Designing a minibinder for a Nitrosotenuis protein

The starting design is a 66-residue helical minibinder that lays its first helix against a pyridoxamine 5'-phosphate oxidase N-terminal domain-containing protein from Nitrosotenuis. All structures and outcomes here come from comparing computed predictions, and none is measured.

Target sequence: MVLIPEKIKQLIRKEKAFVVGTADKMGMPNVSPRTTFFLAPDGTIYWLELFKHKTYRNFQTNPWCSITVFDKKRLGGYQIKGKVQVVIDKKTRADITARIIDRLTREHRQRILKENKNPHLVKFVPKIFYSLNPNELSDSPLGLEATEESLNAANMQW

Starting binder: MEKRKLSKEEVADLATSLWSFSGKDVDFKDLAAFAEEYEFSEDELSGSDEAYQKILEKFYDFLAKQ

Predicted starting complex, target first:
């Protein structure tokens, strides 16, 4: 298992948002922002799937997704490609969901609870890291989990 | 430890997670059928890599009996 580099985590904390990219079975892309997430002390990213039926449904036909965090002022950032899991452990799901919801405004919290009584807690499993900084742009990743699946996804010859 | 049947929602969630974890071209429908038929303890549903690997071993046994 690879860990998200500290500089990427720092940018996520600073921007307090990232964009999630998914695709369905046919490759139709979906891109949506996330501001309701939890970055755990161990660097694991969790978020809630509330209104994005397409995003959650895409995970049932394509477990890959990308996370992009962008620094608008510098026109740079990072992309992380990885896979998703859905948290079933009731204690973990309850604890982390509560942490995410407690950080929201009262209005936002009410909307989530009213519209989604049982939101899915998604766990992101990072695999491949790319720089989006202009000085560092490359088709080669900054790092990856060295598996055949990740190498193929990165279009690397071996 | 006491085992239980998964709800329909939990079946889909477990199948998604196992499919994501396996990294193999397994059939999602087979994962869902397995997850619907079997009972699981809360320890098995922890979401650790070890727990997923143990569930996948049961899944492969399930497939071999088809």
């Amino acid at each position: 298992m690879v860990l998200i580099p500290e500089k990427i985590k720092q940018l996520i904390r600073k921007e307090k948002a990232f964009v999630v990219g998914t695709a369905d079975k046919m490759g139709m892309p979906n891109v949506s922002p996330r501001t309701t997430f939890f970055l755990a002390p161990d660097g694991t990213i969790y978020w809630l799937e509330l209104f994005k039926h397409k995003t959650y449904r895409n995970f049932q036909t394509n477990p890959w997704c990308s996370i992009t965090v962008f620094d608008k002022k510098r026109l740079g950032g990072y992309q992380i490609k990885g896979k998703v899991q859905v948290v079933i452990d009731k204690k973990t799901r309850a604890d982390i969901t509560a942490r995410i919801i407690d950080r929201l405004t009262r209005e936002h919290r009410q909307r989530i609870l009213k519209e989604n009584k049982n939101p899915h807690l998604v766990k992101f499993v990072p695999k491949i890291f790319y720089s989006l900084n202009p000085n560092e742009l490359s088709d080669s990743p900054l790092g990856l989990e060295a598996t055949e699946e990740s190498l193929n996804a990165a279009n690397m010859q071996w | 430890m006491e085992k239980r049947k998964l709800s329909k929602e939990e079946v889909a969630d477990l199948a998604t997670s196992l499919w994501s974890f396996s990294g193999k071209d397994v059939d999602f429908k087979d994962l869902a059928a397995f997850a619907e038929e079997y009972e699981f303890s809360e320890d098995e549903l922890s979401g650790s890599d070890e727990a997923y690997q143990k569930i996948l071993e049961k899944f492969y046994d399930f497939l071999a009996k088809q």

Along helix 1, binder D13 hydrogen-bonds to target Y56, and binder T16 rests on target F59 and V86. Binder S17 and S20 hydrogen-bond to the backbone of a target strand, while binder W19 covers target Q60 through P63. Binder L14 and L45 both meet target I88. Below, residues belong to the binder unless marked as the target's.

1. Problem: Is this binder improved by E10->V/S20->V? Solution: It appears not; predicted binding worsens greatly. E10 only grazes target I88 and K90, but S20 hydrogen-bonds to the backbone of target V84, which valine's side chain cannot do. That loss is a plausible cause, though the swaps come together and the variant cannot be placed reliably.

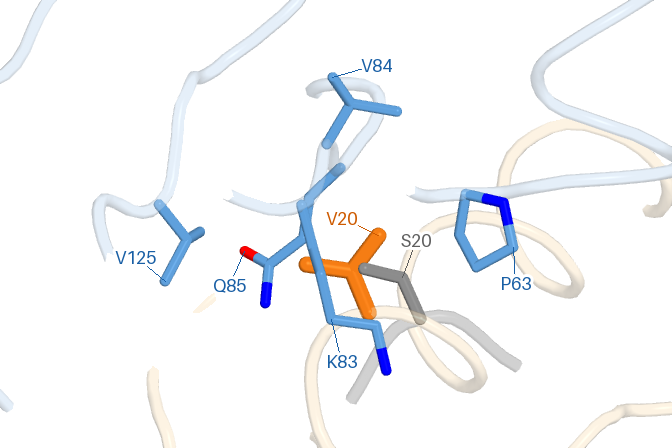
S20->V near target K83, V84 and Q85, with the old side chain gray, the new one orange and target residues blue. Throughout, dashed lines are the polar contacts of just the one model drawn; the description keeps to bonds found in a majority of the models.

2. Problem: What happens to binding when the binder carries E9->K/S17->Q? Solution: Predicted binding deteriorates sharply, leaving no dependable pose. E9 merely brushes target N118 and H120, whereas S17 sits against target Q85 and bonds to the backbone of target V86. Glutamine may be too long there, although the charge reversal could also contribute.

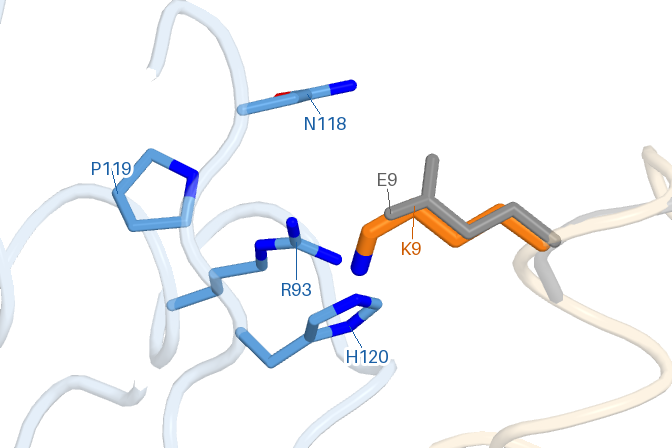
E9->K near target R93, N118 and H120.

3. Problem: Suppose someone swaps in F21->Q/L45->K. Would that be an upgrade? Solution: No, a large predicted downgrade, with no convincing placement. F21 skims target Q85, while loop residue L45 leans on target I88 and shares a backbone hydrogen bond with target D89. Making both polar may weaken the interface or the binder's own packing.

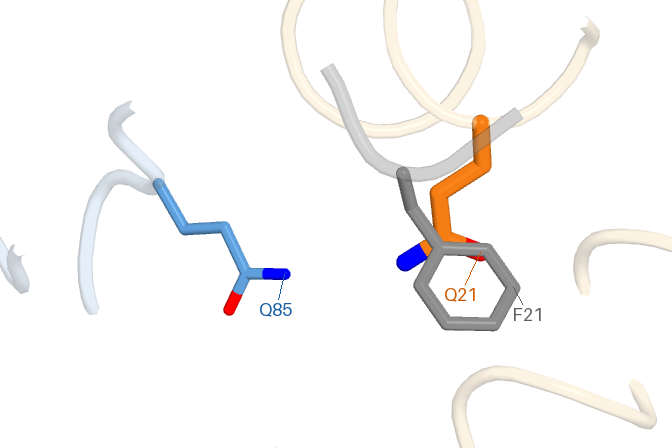
F21->Q beside target Q85.

4. Problem: Is the binder improved by S17->L alone? Solution: It appears not; modelled binding is far worse and the pose uncertain. Leucine adds bulk and removes the hydroxyl beside the backbone of target V86, suggesting that this spot needs something small and polar.

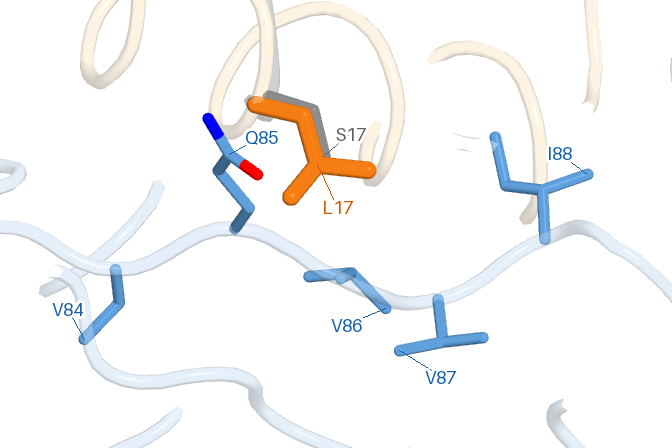
S17->L beside target Q85, V86 and I88.

5. Problem: What happens with S17->I instead? Solution: Predicted binding deteriorates steeply, again without a trustworthy pose. Isoleucine branches differently from leucine but is equally unable to hydrogen-bond to the target strand, which supports the same reading. The start remains the running best.

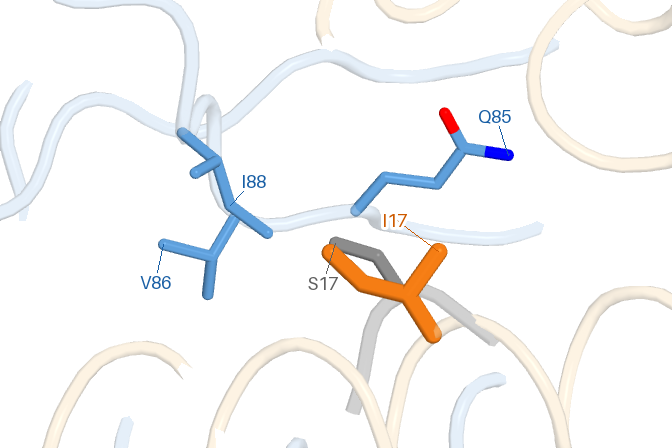
S17->I beside target Q85, V86 and I88.

6. Problem: Suppose someone swaps in D25->E. Would binding benefit? Solution: Yes, a large predicted upgrade, and this becomes the running best. Neither acid makes steady contact with the target from this loop. Elsewhere, R4 gains a hydrogen bond to the backbone of target I88 and contact with target K90, while T16, W19 and F28 lose touch with target V86, N62 and Q60, respectively. These shifts do not explain so large a gain.

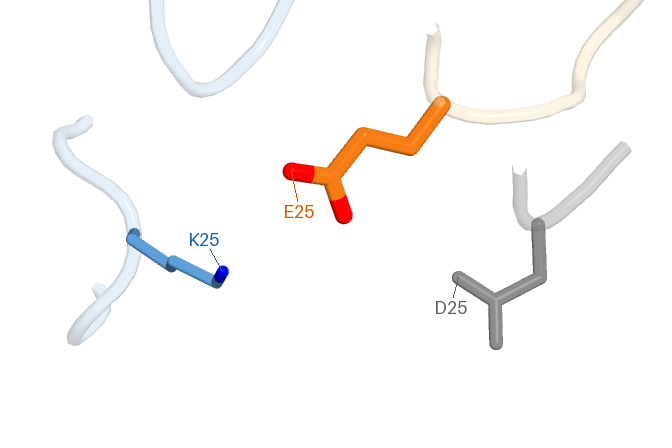
D25->E with target K25.

7. Problem: Is the running best improved by T16->I? Solution: It appears so; predicted binding strengthens, and the swap is kept. Threonine now touches only target F59, whereas isoleucine reaches target Y56, F59, Q60 and V86. A larger nonpolar side chain seems to fill this mostly hydrophobic patch better. D13 also gains a salt bridge to target R93.

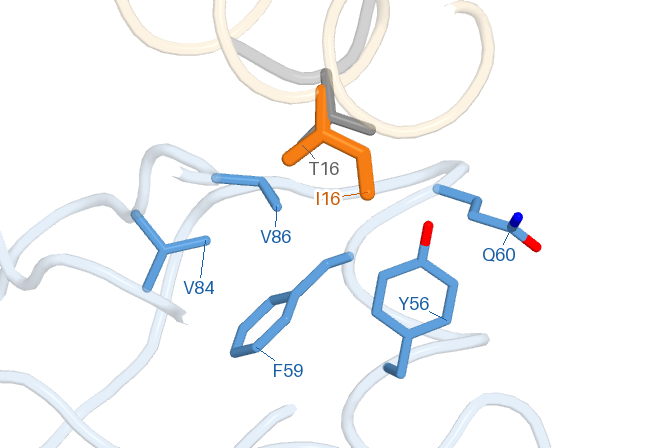
T16->I among target Y56, F59, Q60 and V86.

8. Problem: What happens when the binder carries S20->A? Solution: Binding is expected to deteriorate. Alanine preserves the contacts with target P63 and K83 but drops the hydrogen bond to the backbone of target V84. Small size alone seems insufficient without the hydroxyl.

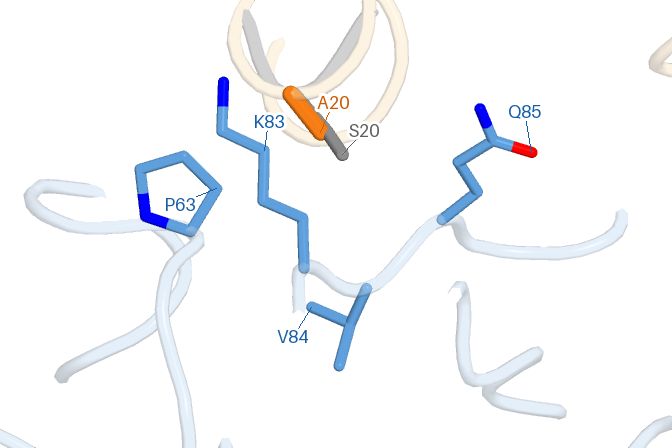
S20->A near target P63, K83 and V84.

9. Problem: Would swapping in I16->V be an upgrade? Solution: No, a predicted downgrade. Valine still meets target F59, Q60 and V86 but, one carbon smaller, no longer reaches target Y56. It probably leaves the patch underfilled.

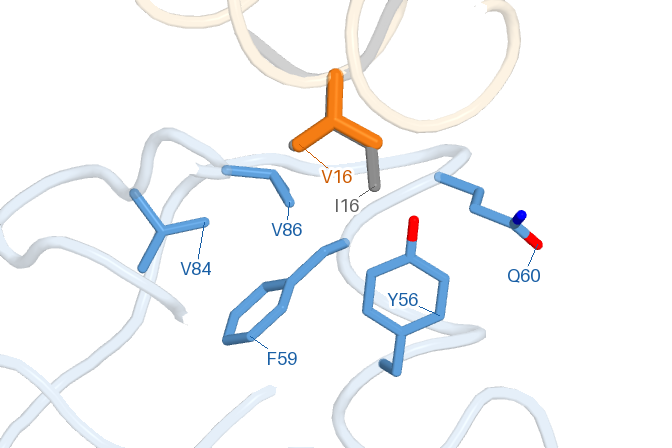
I16->V among target Y56, F59 and V86.

10. Problem: Is the binder improved by I16->Y/Y52->K? Solution: It appears not; computed binding is much worse, and no reliable pose emerges. Tyrosine may overfill the space that isoleucine occupies between target F59 and V86. However, helix 3 also loses the ring resting on target Q85, so the blame cannot be assigned.

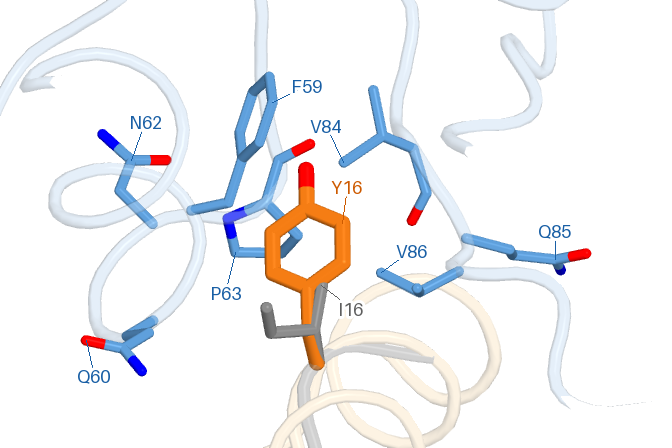
I16->Y near target F59, Q60 and V86.

11. Problem: What happens to binding with D13->N/L45->M? Solution: It deteriorates greatly in the prediction. Asparagine keeps the hydrogen bonds to target Y56 and H120 but loses contact with target I88 and, being neutral, the salt bridge to target R93, which E9 takes up. M45 still touches target I88 but loses the backbone bond to target D89. Either swap could be responsible.

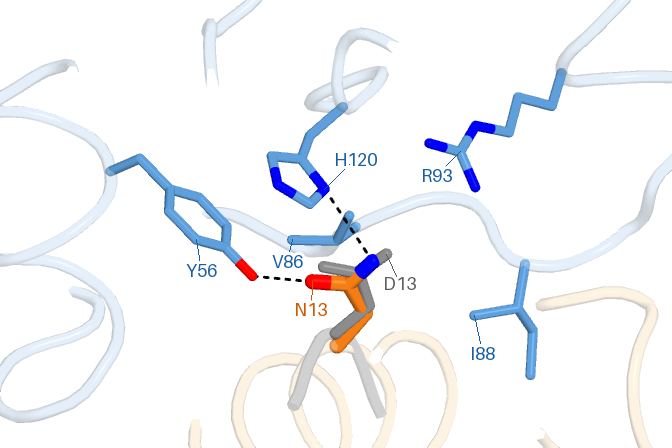
D13->N among target Y56, R93 and H120.

12. Problem: Suppose someone swaps in E9->A/I16->T. Is that an upgrade? Solution: No, a modelled downgrade. Position 9 has no lasting target contact either way, while threonine gives up target Y56, Q60 and V86. The D13 salt bridge and L45 backbone bond also disappear. Given trial 7, position 16 is the likelier cause.

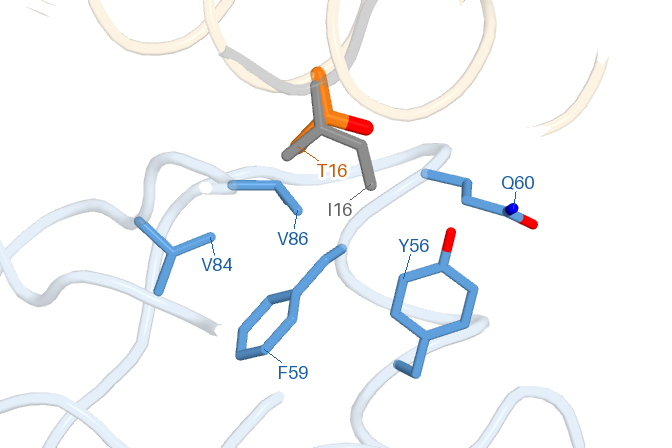
I16->T among target Y56, F59 and V86.

13. Problem: Is the binder improved by Y52->L? Solution: It appears not; predicted binding hardly changes. Leucine only grazes target Q85, where tyrosine rests against it. E42 gains contacts with target K90 as L45 loses its bond to target D89, so the ring is perhaps dispensable, or its loss offset.

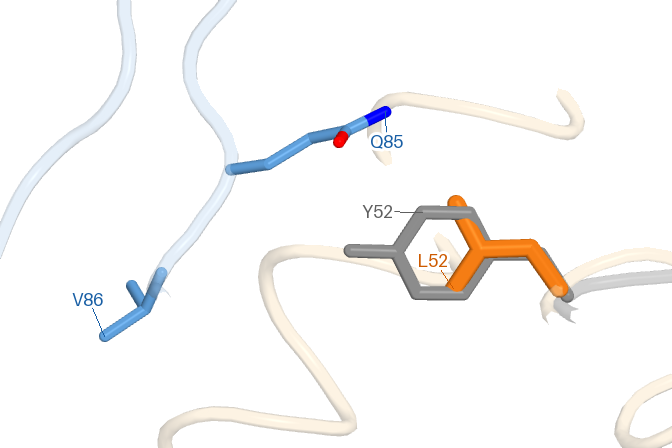
Y52->L near target Q85 and V86.

14. Problem: What happens when the binder carries W19->G? Solution: Predicted binding stays about level. Tryptophan covers target T61 and P63, while glycine just brushes target K83. Despite its size, the ring apparently adds little overall, though the running best retains it.

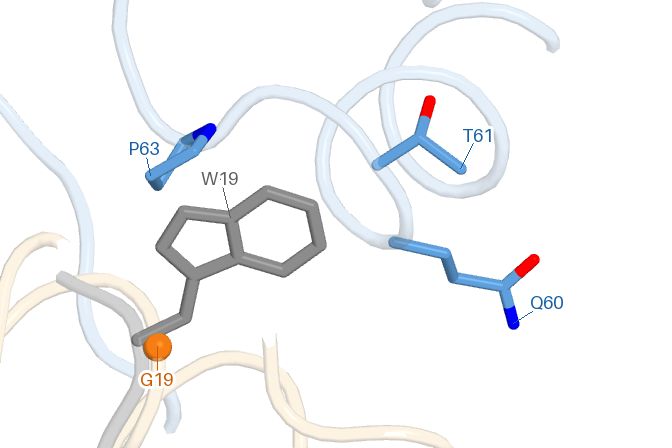
W19->G near target Q60, T61 and P63.

15. Problem: Would S20->Y be an upgrade? Solution: No, a severe predicted downgrade. Tyrosine lies against target K83, Q85 and V125, but the hydrogen bonds to target K83 and V84 vanish. D13 and L14 leave target I88, while K8, E9 and A12 meet target F51, suggesting that the bulky ring displaces the helix.

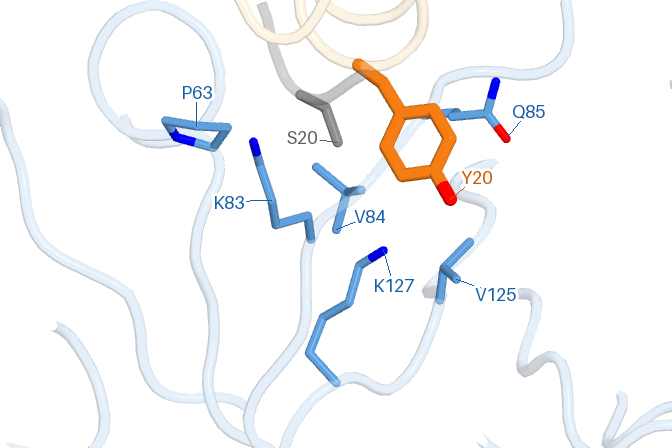
S20->Y near target K83, Q85 and V125.

16. Problem: Is the binder improved by E10->M/W19->H? Solution: It appears not; computed binding is about the same, and neither swap is kept. Methionine settles on target I88, while the smaller histidine keeps target P63 but loses target T61. E25 also forms a salt bridge with target K25. These changes may be minor or may cancel.

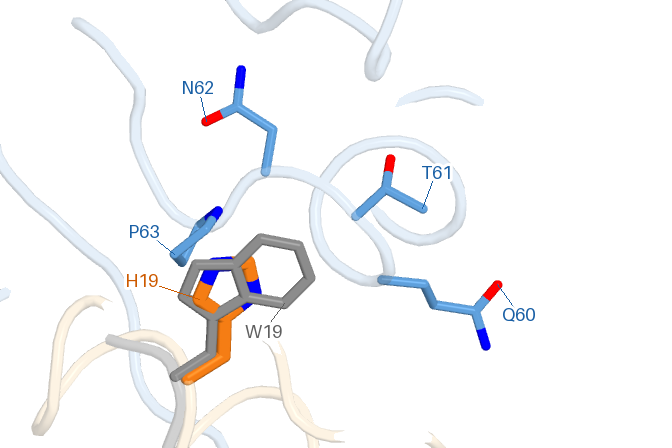
W19->H near target T61 and P63.

17. Problem: What happens to binding with L14->M/A15->Q? Solution: It is predicted to improve, and both swaps join the running best. Methionine preserves leucine's contact with target I88. Where alanine has no steady partner, glutamine lies against target Q60 and hydrogen-bonds to its side chain and backbone. D13 adds a backbone bond to target Y56, and W19 reaches target Q60. The glutamine bonds offer a likely explanation, but neither swap is tested alone.

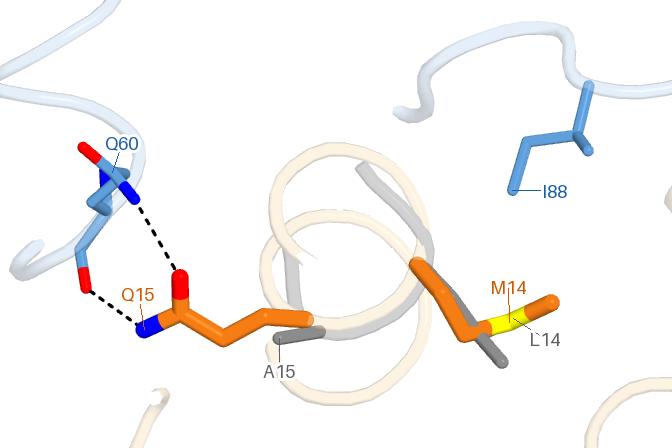
L14->M/A15->Q with target Q60 and I88.

18. Problem: Suppose someone swaps in W19->L/L45->R. Would that be an upgrade? Solution: No, a predicted downgrade. L19 keeps target T61 and P63 but loses target Q60, and D13 loses its backbone bond to target Y56. R45 retains the contacts with target I88 and D89, though its charge may suit that spot poorly. Position 19 tolerates earlier swaps, which casts suspicion on arginine, but the contacts do not settle it.

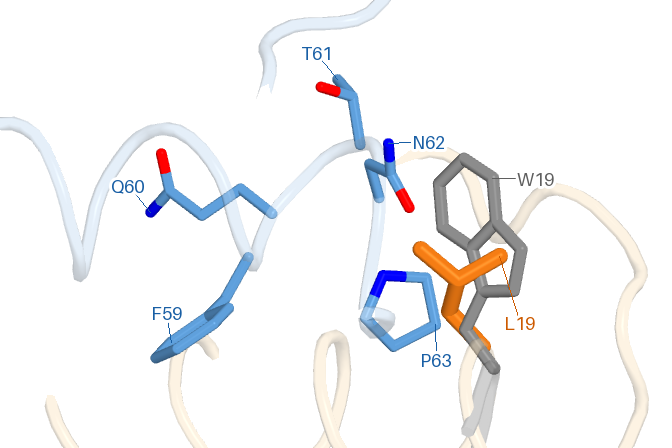
W19->L near target Q60, T61 and P63.

The best design overall comes from trial 17. It carries L14->M/A15->Q/T16->I/D25->E and is predicted to bind far better than the start, with a confidently modelled interface.

Final binder: MEKRKLSKEEVADMQISLWSFSGKEVDFKDLAAFAEEYEFSEDELSGSDEAYQKILEKFYDFLAKQ

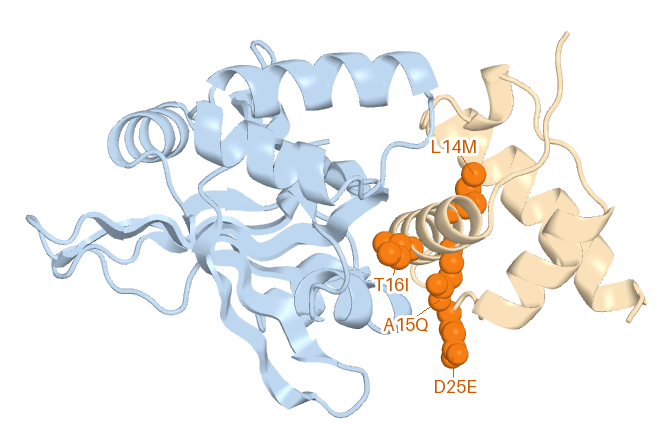
The final complex, with the target pale blue, the binder pale orange and side chains that differ from the start as orange spheres.

The predictions favor an interface carried by helix 1, with serines at 17 and 20 hydrogen-bonding to the target's strand backbone. Bulk at either position is best avoided, and even alanine falls short at 20. Position 16 favors isoleucine, which spans target Y56, F59, Q60 and V86 more fully than valine or threonine. Methionine at 14 and glutamine at 15 are favored as a pair, offering a nonpolar contact to target I88 and hydrogen bonds to target Q60. Glutamate is strongly preferred to aspartate at 25, for unclear reasons.

More tentatively, since the evidence comes from paired swaps, the predictions favor keeping aspartate at 13 and leucine at 45, and avoiding tyrosine at 16 or a positive charge at 45. Positions 19 and 52 look more forgiving, accepting some smaller side chains with little change in predicted binding.